A phenylalanine on a helix, flanked by polar and charged neighbors, gave this binding site its most distinctive feature. The target was a GCN5-related N-acetyltransferase from Staphylococcus massiliensis, possibly one domain of the full protein, and the binder was a nanobody of 117 residues. All structures and outcomes described here were computed, and no affinity was measured.

Target sequence: MLKIADTKEALNHCFEIRKQVFVDEQGVPPSLEIDQYEDEATHVLLTEYGCPIATGRFREYKDGIKIERVAVIKSHRKLGLGKKVLDYIEYQAKSNNKTKFYLNAQTQAIPFYESLGYYKYGDVFKDAGISHYAMVKEA

Starting nanobody sequence: EVQLVESGGGLVQPGGSLRLSCAASGGTFSKLVLGWFRQAPGKEREFVAAILVRTGYTAYADSVKGRFTISADNSKNTAYLQMNSLKPEDTAVYYCAKIKEKDSYDWGQGTLVTVSS

In silico complex, binder last:
């Protein structure tokens, strides 16, 4: 079940998924994983059978939204759940008349986002020691 | 702009405890992401702990897990760092910070903690 995480409990589930994926697995320093945008962003949570399994967040950015922190726990990858999170975020944004979707993709995830209609722009850059490209989709 | 003032530093023996305070003003405390960092002489400033004040979510550096606890009190606009089982390697100037993005912070002035026999 996908939902907006608007309770303390649901938000903390989002942060625990991000800790598992970005901090524990990818080695992102904890000081860089949480930031000032946590309050203004809208967080989404995917649960199955009461278990938190995927998350993402979005916030207003330029002429659209910025999608960030998309994560699926390792045991549930390659089941299309990242796409489900992104589709839900895009739907929420379109409901508020936002039709341009920005994100920064880790280099290894670029083919995934390209398959969803995103295209990269600008030059490669590092964020938290990991190579990224900016990407955008217009719906 | 948020102003941060640390207090509670001092001299303590190994195995001892100390509580640092970070009083915040000039913003909305409940919306802050606050952290503690420390800098030993001749070393770079390093992350210690952070709290999302709104939710109570906390994060810790591996070197302090189980010994240090970060907390926040909305009624006093103050974050705390409870430091237990202190070791000589915990000796540093401790800084409270508003965590922003991409290694961007608003810093307090720092408070010295010395752990020695």

Residues are numbered sequentially along each chain, without an antibody numbering scheme. In the starting model, the nanobody's CDR2 loop lay against the target's helical stretch from Leu11 to Glu16, including that phenylalanine, Phe15, and reached the acidic pair Glu38 and Asp39. CDR1 and CDR3 met the target between Leu32 and Asp39, while the nanobody framework rested on target Pro30 and Ser31. Each design made one substitution in the current lead, initially the starting nanobody, and was compared with that lead.

Glu101Ser, in CDR3, was strongly disfavored by the calculation. The glutamate had hydrogen-bonded to target Tyr37 and lain against it, and with serine the complex could not be modelled reliably. Serine can form hydrogen bonds too, but it probably lacked the reach to replace this one.

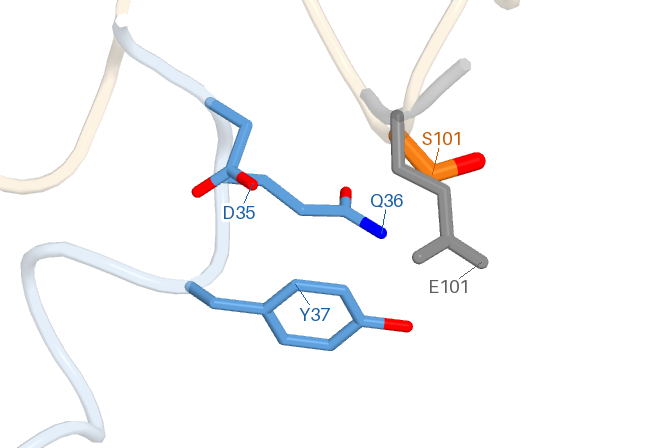
Glu101Ser beside target Asp35, Gln36 and Tyr37, with the old side chain in gray, the new one in orange and target residues in blue. Throughout, dashed lines are the polar contacts of just the one model drawn; a bond that most other predictions lack is treated as absent in the text.

The calculation also weighed heavily against Lys100Tyr, at the neighboring position. The lysine had rested against target Gln36, and the two shared a backbone-to-backbone hydrogen bond. The tyrosine design had no dependable binding arrangement. Although such a bond does not require a particular side chain, a bulky ring may have kept the backbones from meeting.

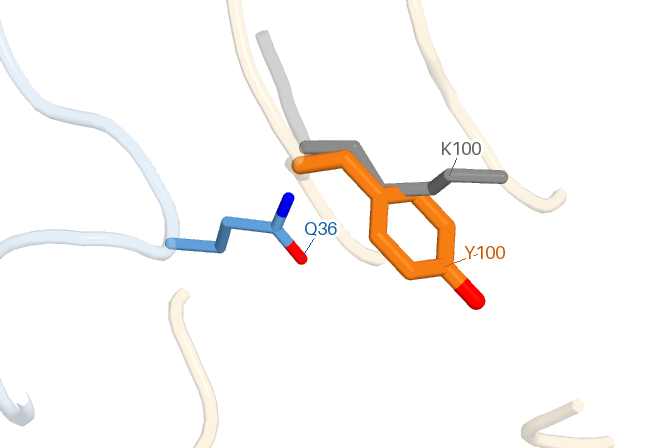
Lys100Tyr near target Gln36.

Arg54Phe, in CDR2, was favored and became the current lead. The arginine had formed a salt bridge with target Asp39 and a hydrogen bond to the backbone of Glu38. Phenylalanine gave up both and lay against those same residues. Exposed salt bridges compete with water and often contribute less than they appear to, so a nonpolar ring covering the carbon-rich parts of the acidic pair may have been the better trade.

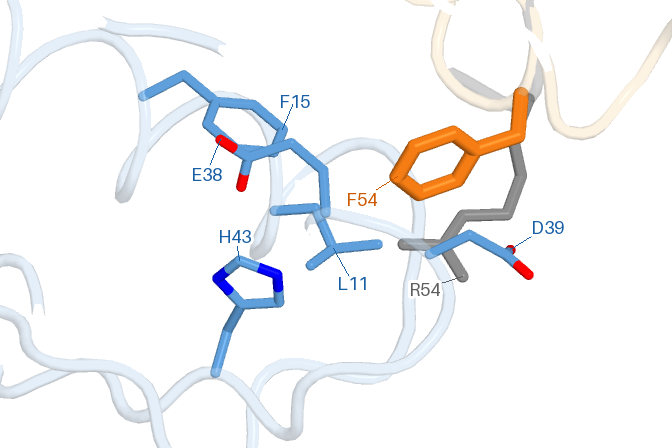
Arg54Phe among target Leu11, Phe15, Glu38, Asp39 and His43.

Val33Leu, in CDR1, was disfavored by a wide margin. Valine had made a hydrophobic contact with target Ile34, whereas the leucine design could not be placed with confidence. Both side chains are nonpolar, which suggested that leucine's extra length or different branching did not fit the space.

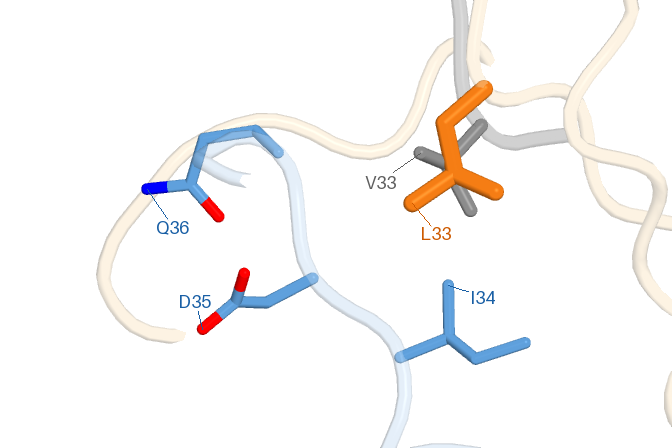
Val33Leu beside target Ile34, Asp35 and Gln36.

With Glu101Gly, the calculation came down firmly on the side of the current lead. Glycine removed the side chain that had bonded to and covered target Tyr37, and no trustworthy complex emerged. Taken with the serine result, this pointed to a need for glutamate's length, its carboxylate or both.

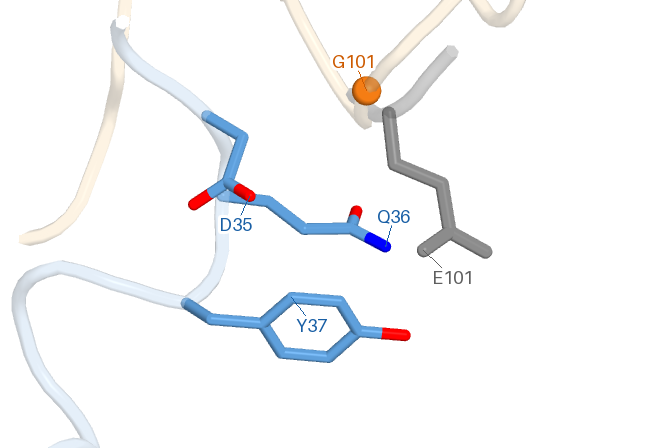
Glu101Gly near target Asp35, Gln36 and Tyr37.

Tyr105Arg, in CDR3, was also heavily disfavored. The tyrosine had only grazed target Ser31 and Leu32, yet the arginine design had no reliable placement. Such light contact did not explain so large an effect, though the ring may have helped support the nanobody's own loop.

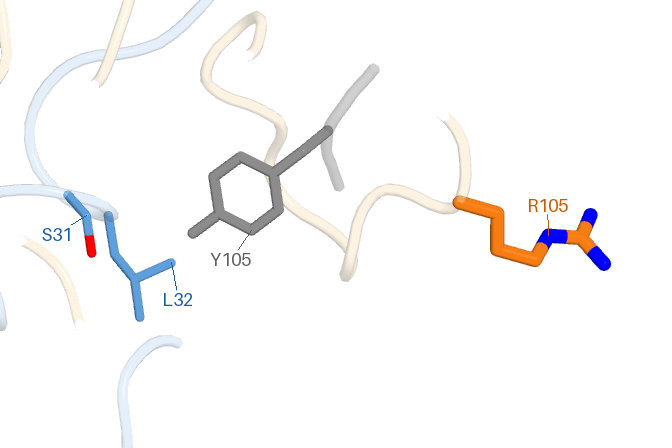
Tyr105Arg, laid onto the earlier design's pose, near target Ser31 and Leu32.

The calculation disfavored Phe54Tyr. Where phenylalanine had covered target Glu38 and Asp39, tyrosine touched Leu11 instead. The added hydroxyl apparently shifted the ring away from the acidic pair, so aromatic character alone did not seem to be enough here.

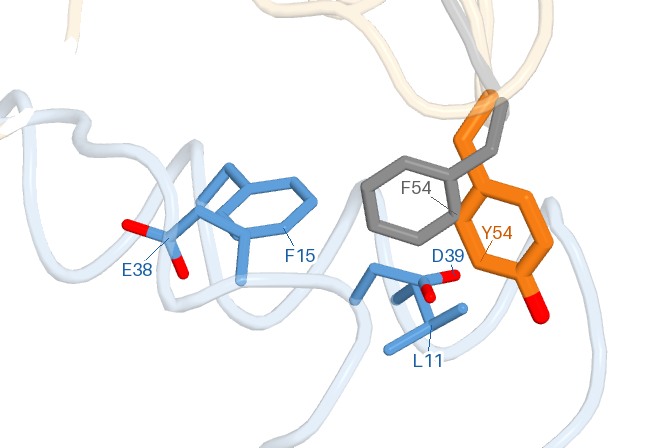
Phe54Tyr among target Leu11, Phe15, Glu38 and Asp39.

Thr55Arg, in CDR2, was sharply disfavored. Threonine had sat against target Leu11 and hydrogen-bonded to Asn12, and with arginine the predicted binding mode became uncertain. A long, positively charged side chain was probably hard to accommodate so close to the helix, particularly with target Lys8 nearby.

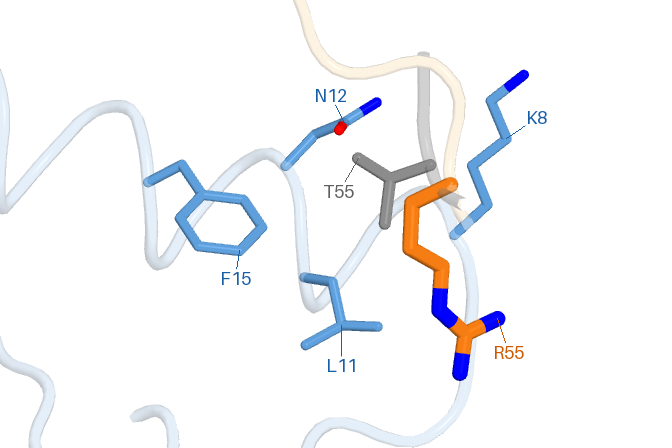
Thr55Arg facing target Lys8, Leu11, Asn12 and Phe15.

Tyr105Phe was disfavored as well, though less severely than arginine at that position. The phenylalanine settled against target Ser31, which the tyrosine had only brushed along with Leu32. The contacts did not account for the decline, but the two substitutions together suggested that both the ring and its hydroxyl mattered.

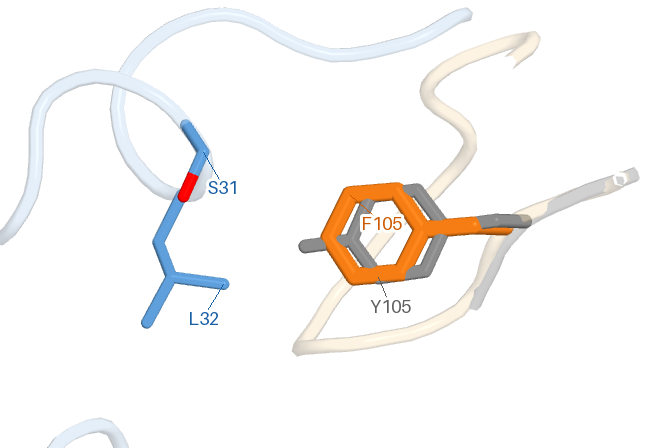
Tyr105Phe beside target Ser31 and Leu32.

For Tyr57Thr, in CDR2, the calculation was strongly unfavorable. In the current lead, the tyrosine spread across target Asn12, Phe15 and Glu16, and the threonine design yielded no convincing complex. A short, branched side chain presumably could not cover the same length of helix.

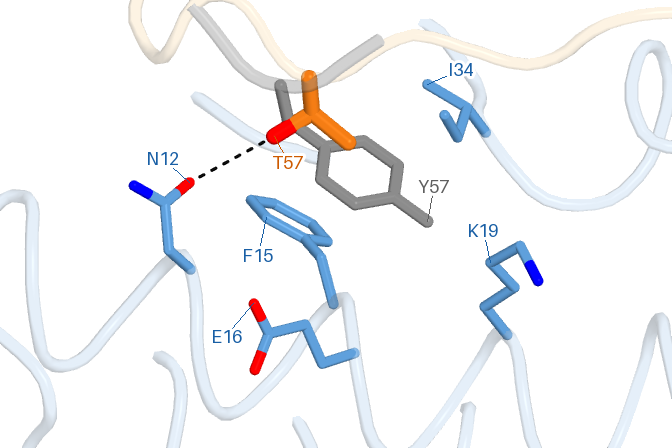
Tyr57Thr near target Asn12, Phe15, Glu16, Lys19 and Ile34.

Tyr57Asn was likewise disfavored by a large margin. Asparagine offered a flat, polar amide in place of the ring that had met target Phe15, but its design could not be positioned reliably either. The ability to form hydrogen bonds seemed a poor replacement for aromatic surface.

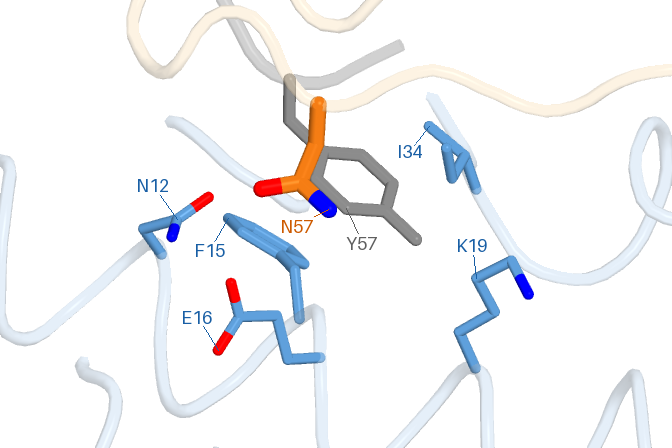
Tyr57Asn facing target Asn12, Phe15, Glu16, Lys19 and Ile34.

The calculation strongly disfavored Tyr57Ser too. Serine kept a hydroxyl but dropped the ring, and the binding arrangement again became uncertain. The shared outcome of these small, polar replacements suggested that the position needed a broad side chain against target Phe15 and its neighbors.

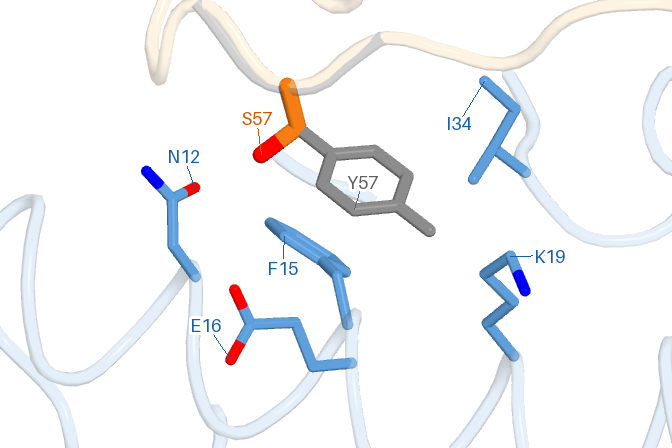
Tyr57Ser, laid onto the earlier design's pose, near target Asn12, Phe15, Glu16, Lys19 and Ile34.

Thr55Val was strongly favored, and it joined Phe54 in the current lead. Valine has nearly the shape of threonine, with a methyl group in place of the hydroxyl. It lost the hydrogen bond to target Asn12, kept the contact with Leu11 and reached Lys8 and Phe15. The nanobody's Phe54 now touched target Phe15 as well. Read alongside the arginine result, this suggested a snug, hydrophobic spot where a compact nonpolar group was worth more than a hydrogen bond.

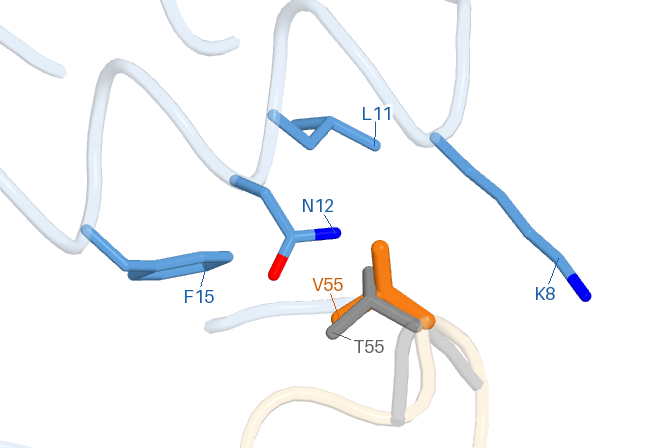
Thr55Val among target Lys8, Leu11, Asn12 and Phe15.

The calculation favored Leu52Ile, in CDR2, and this substitution was carried forward too. Isoleucine touched the same target residues as leucine had: Phe15, Ile34 and Glu38. Elsewhere, the nanobody's Val33 gained contact with target Asp35, while its Phe54 lost contact with target Phe15. These changes did not clearly explain the gain, although branching closer to the backbone may have seated the loop better.

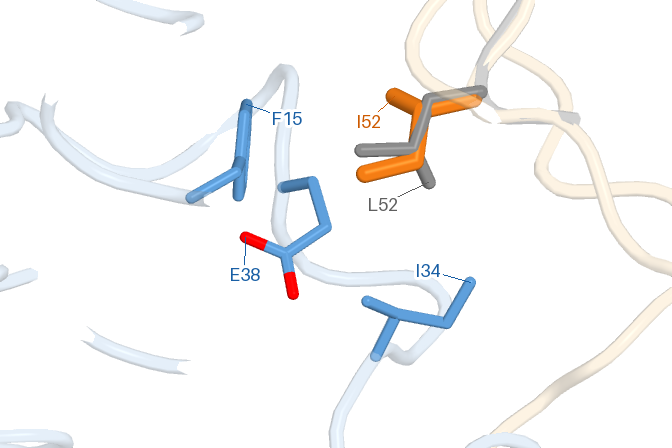
Leu52Ile against target Phe15, Ile34 and Glu38.

Ile52Val was neither favored nor disfavored, so isoleucine stayed. Valine is one carbon smaller but still reached target Phe15, Ile34 and Glu38. Both residues branch at the beta carbon and leucine does not, which supported the idea that shape mattered more than size here.

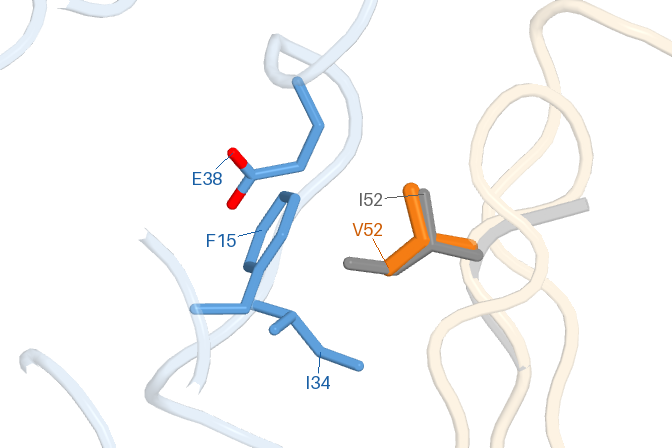
Ile52Val against target Phe15, Ile34 and Glu38.

Lys31Pro, in CDR1, was strongly disfavored by the calculation. The lysine had lain against target Asp39, and the proline design gave no dependable model of the complex. Proline removes a long, positive side chain and also restricts the backbone, and either change could have been responsible.

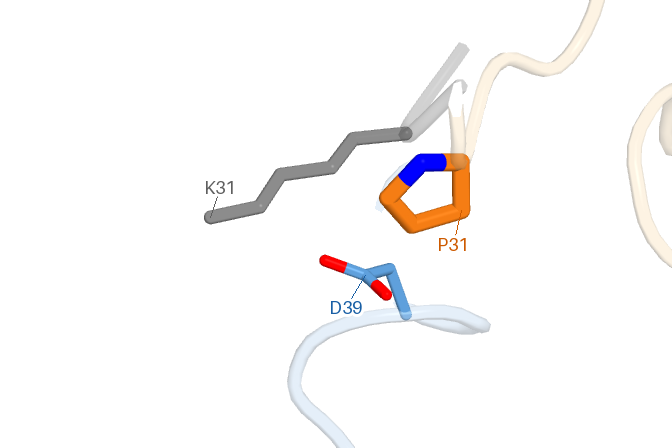
Lys31Pro near target Asp39.

Ala59Gly, in CDR2, fell far behind the current lead in the calculation. Alanine had made only a glancing contact with target Pro30, and glycine made no consistent contact with the target. That small loss hardly explained the result, but glycine's flexibility may have loosened the nanobody's local structure.

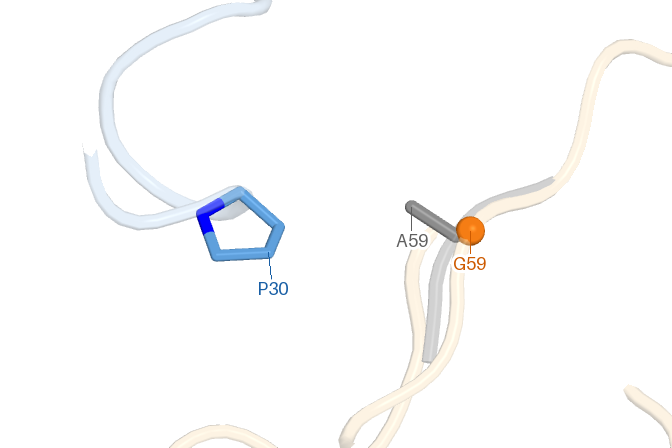
Ala59Gly near target Pro30.

The calculation was essentially indifferent to Lys98Arg, in CDR3, and the current lead kept its lysine. Arginine formed a hydrogen bond with target Gln36, which lysine had scarcely reached. The new bond may have done little more than replace bonds to water.

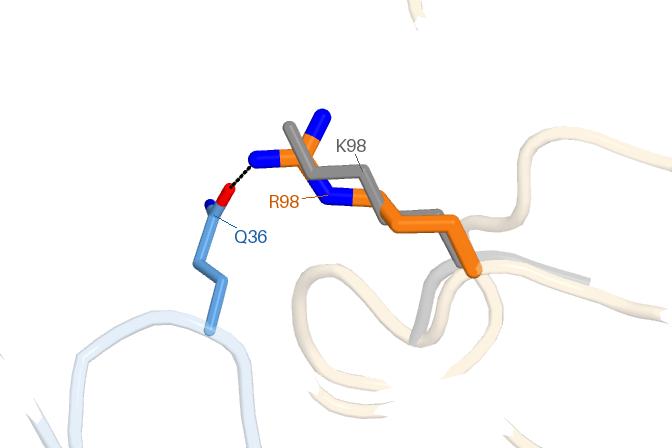
Lys98Arg beside target Gln36.

The best design overall carried Arg54Phe, Thr55Val and Leu52Ile, all in CDR2. The calculation strongly favored it over the starting nanobody, and its interface was predicted with confidence.

Final nanobody sequence: EVQLVESGGGLVQPGGSLRLSCAASGGTFSKLVLGWFRQAPGKEREFVAAIIVFVGYTAYADSVKGRFTISADNSKNTAYLQMNSLKPEDTAVYYCAKIKEKDSYDWGQGTLVTVSS

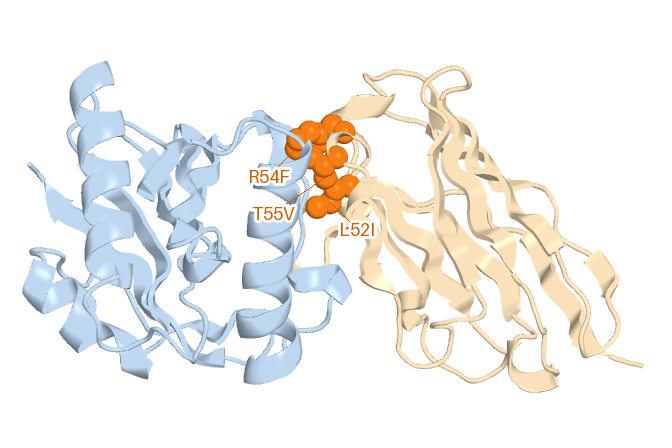
The whole final complex, with the target in pale blue, the nanobody in pale orange and the side chains that differ from the start as orange spheres.

For this target, the predictions favored a close-fitting, largely nonpolar CDR2 around the target's Phe15. On the nanobody, that meant isoleucine or valine at 52 against target Phe15, Ile34 and Glu38, phenylalanine at 54 over target Glu38 and Asp39, valine at 55 against target Leu11 and Phe15, and the large ring of Tyr57 on target Phe15. They also favored keeping the nanobody's Val33 against target Ile34, Lys31 beside target Asp39, and Lys100 and Glu101 hydrogen-bonded to target Gln36 and Tyr37, respectively. Framework residues Phe37 and Phe47 completed the modelled interface around target Pro30 and Ser31, but were never varied.

The predictions argued against small replacements at nanobody positions 57 and 101, bulkier ones at 33 and 100, arginine at 55, tyrosine at 54 and proline at 31. Ala59 and Tyr105 were also best left alone, despite their slight contact with the target. Around the target's Phe15, well-shaped nonpolar side chains were predicted to serve better than the polar ones they replaced, while along its Gln36 and Tyr37 loop the predictions favored preserving the polar residues already there.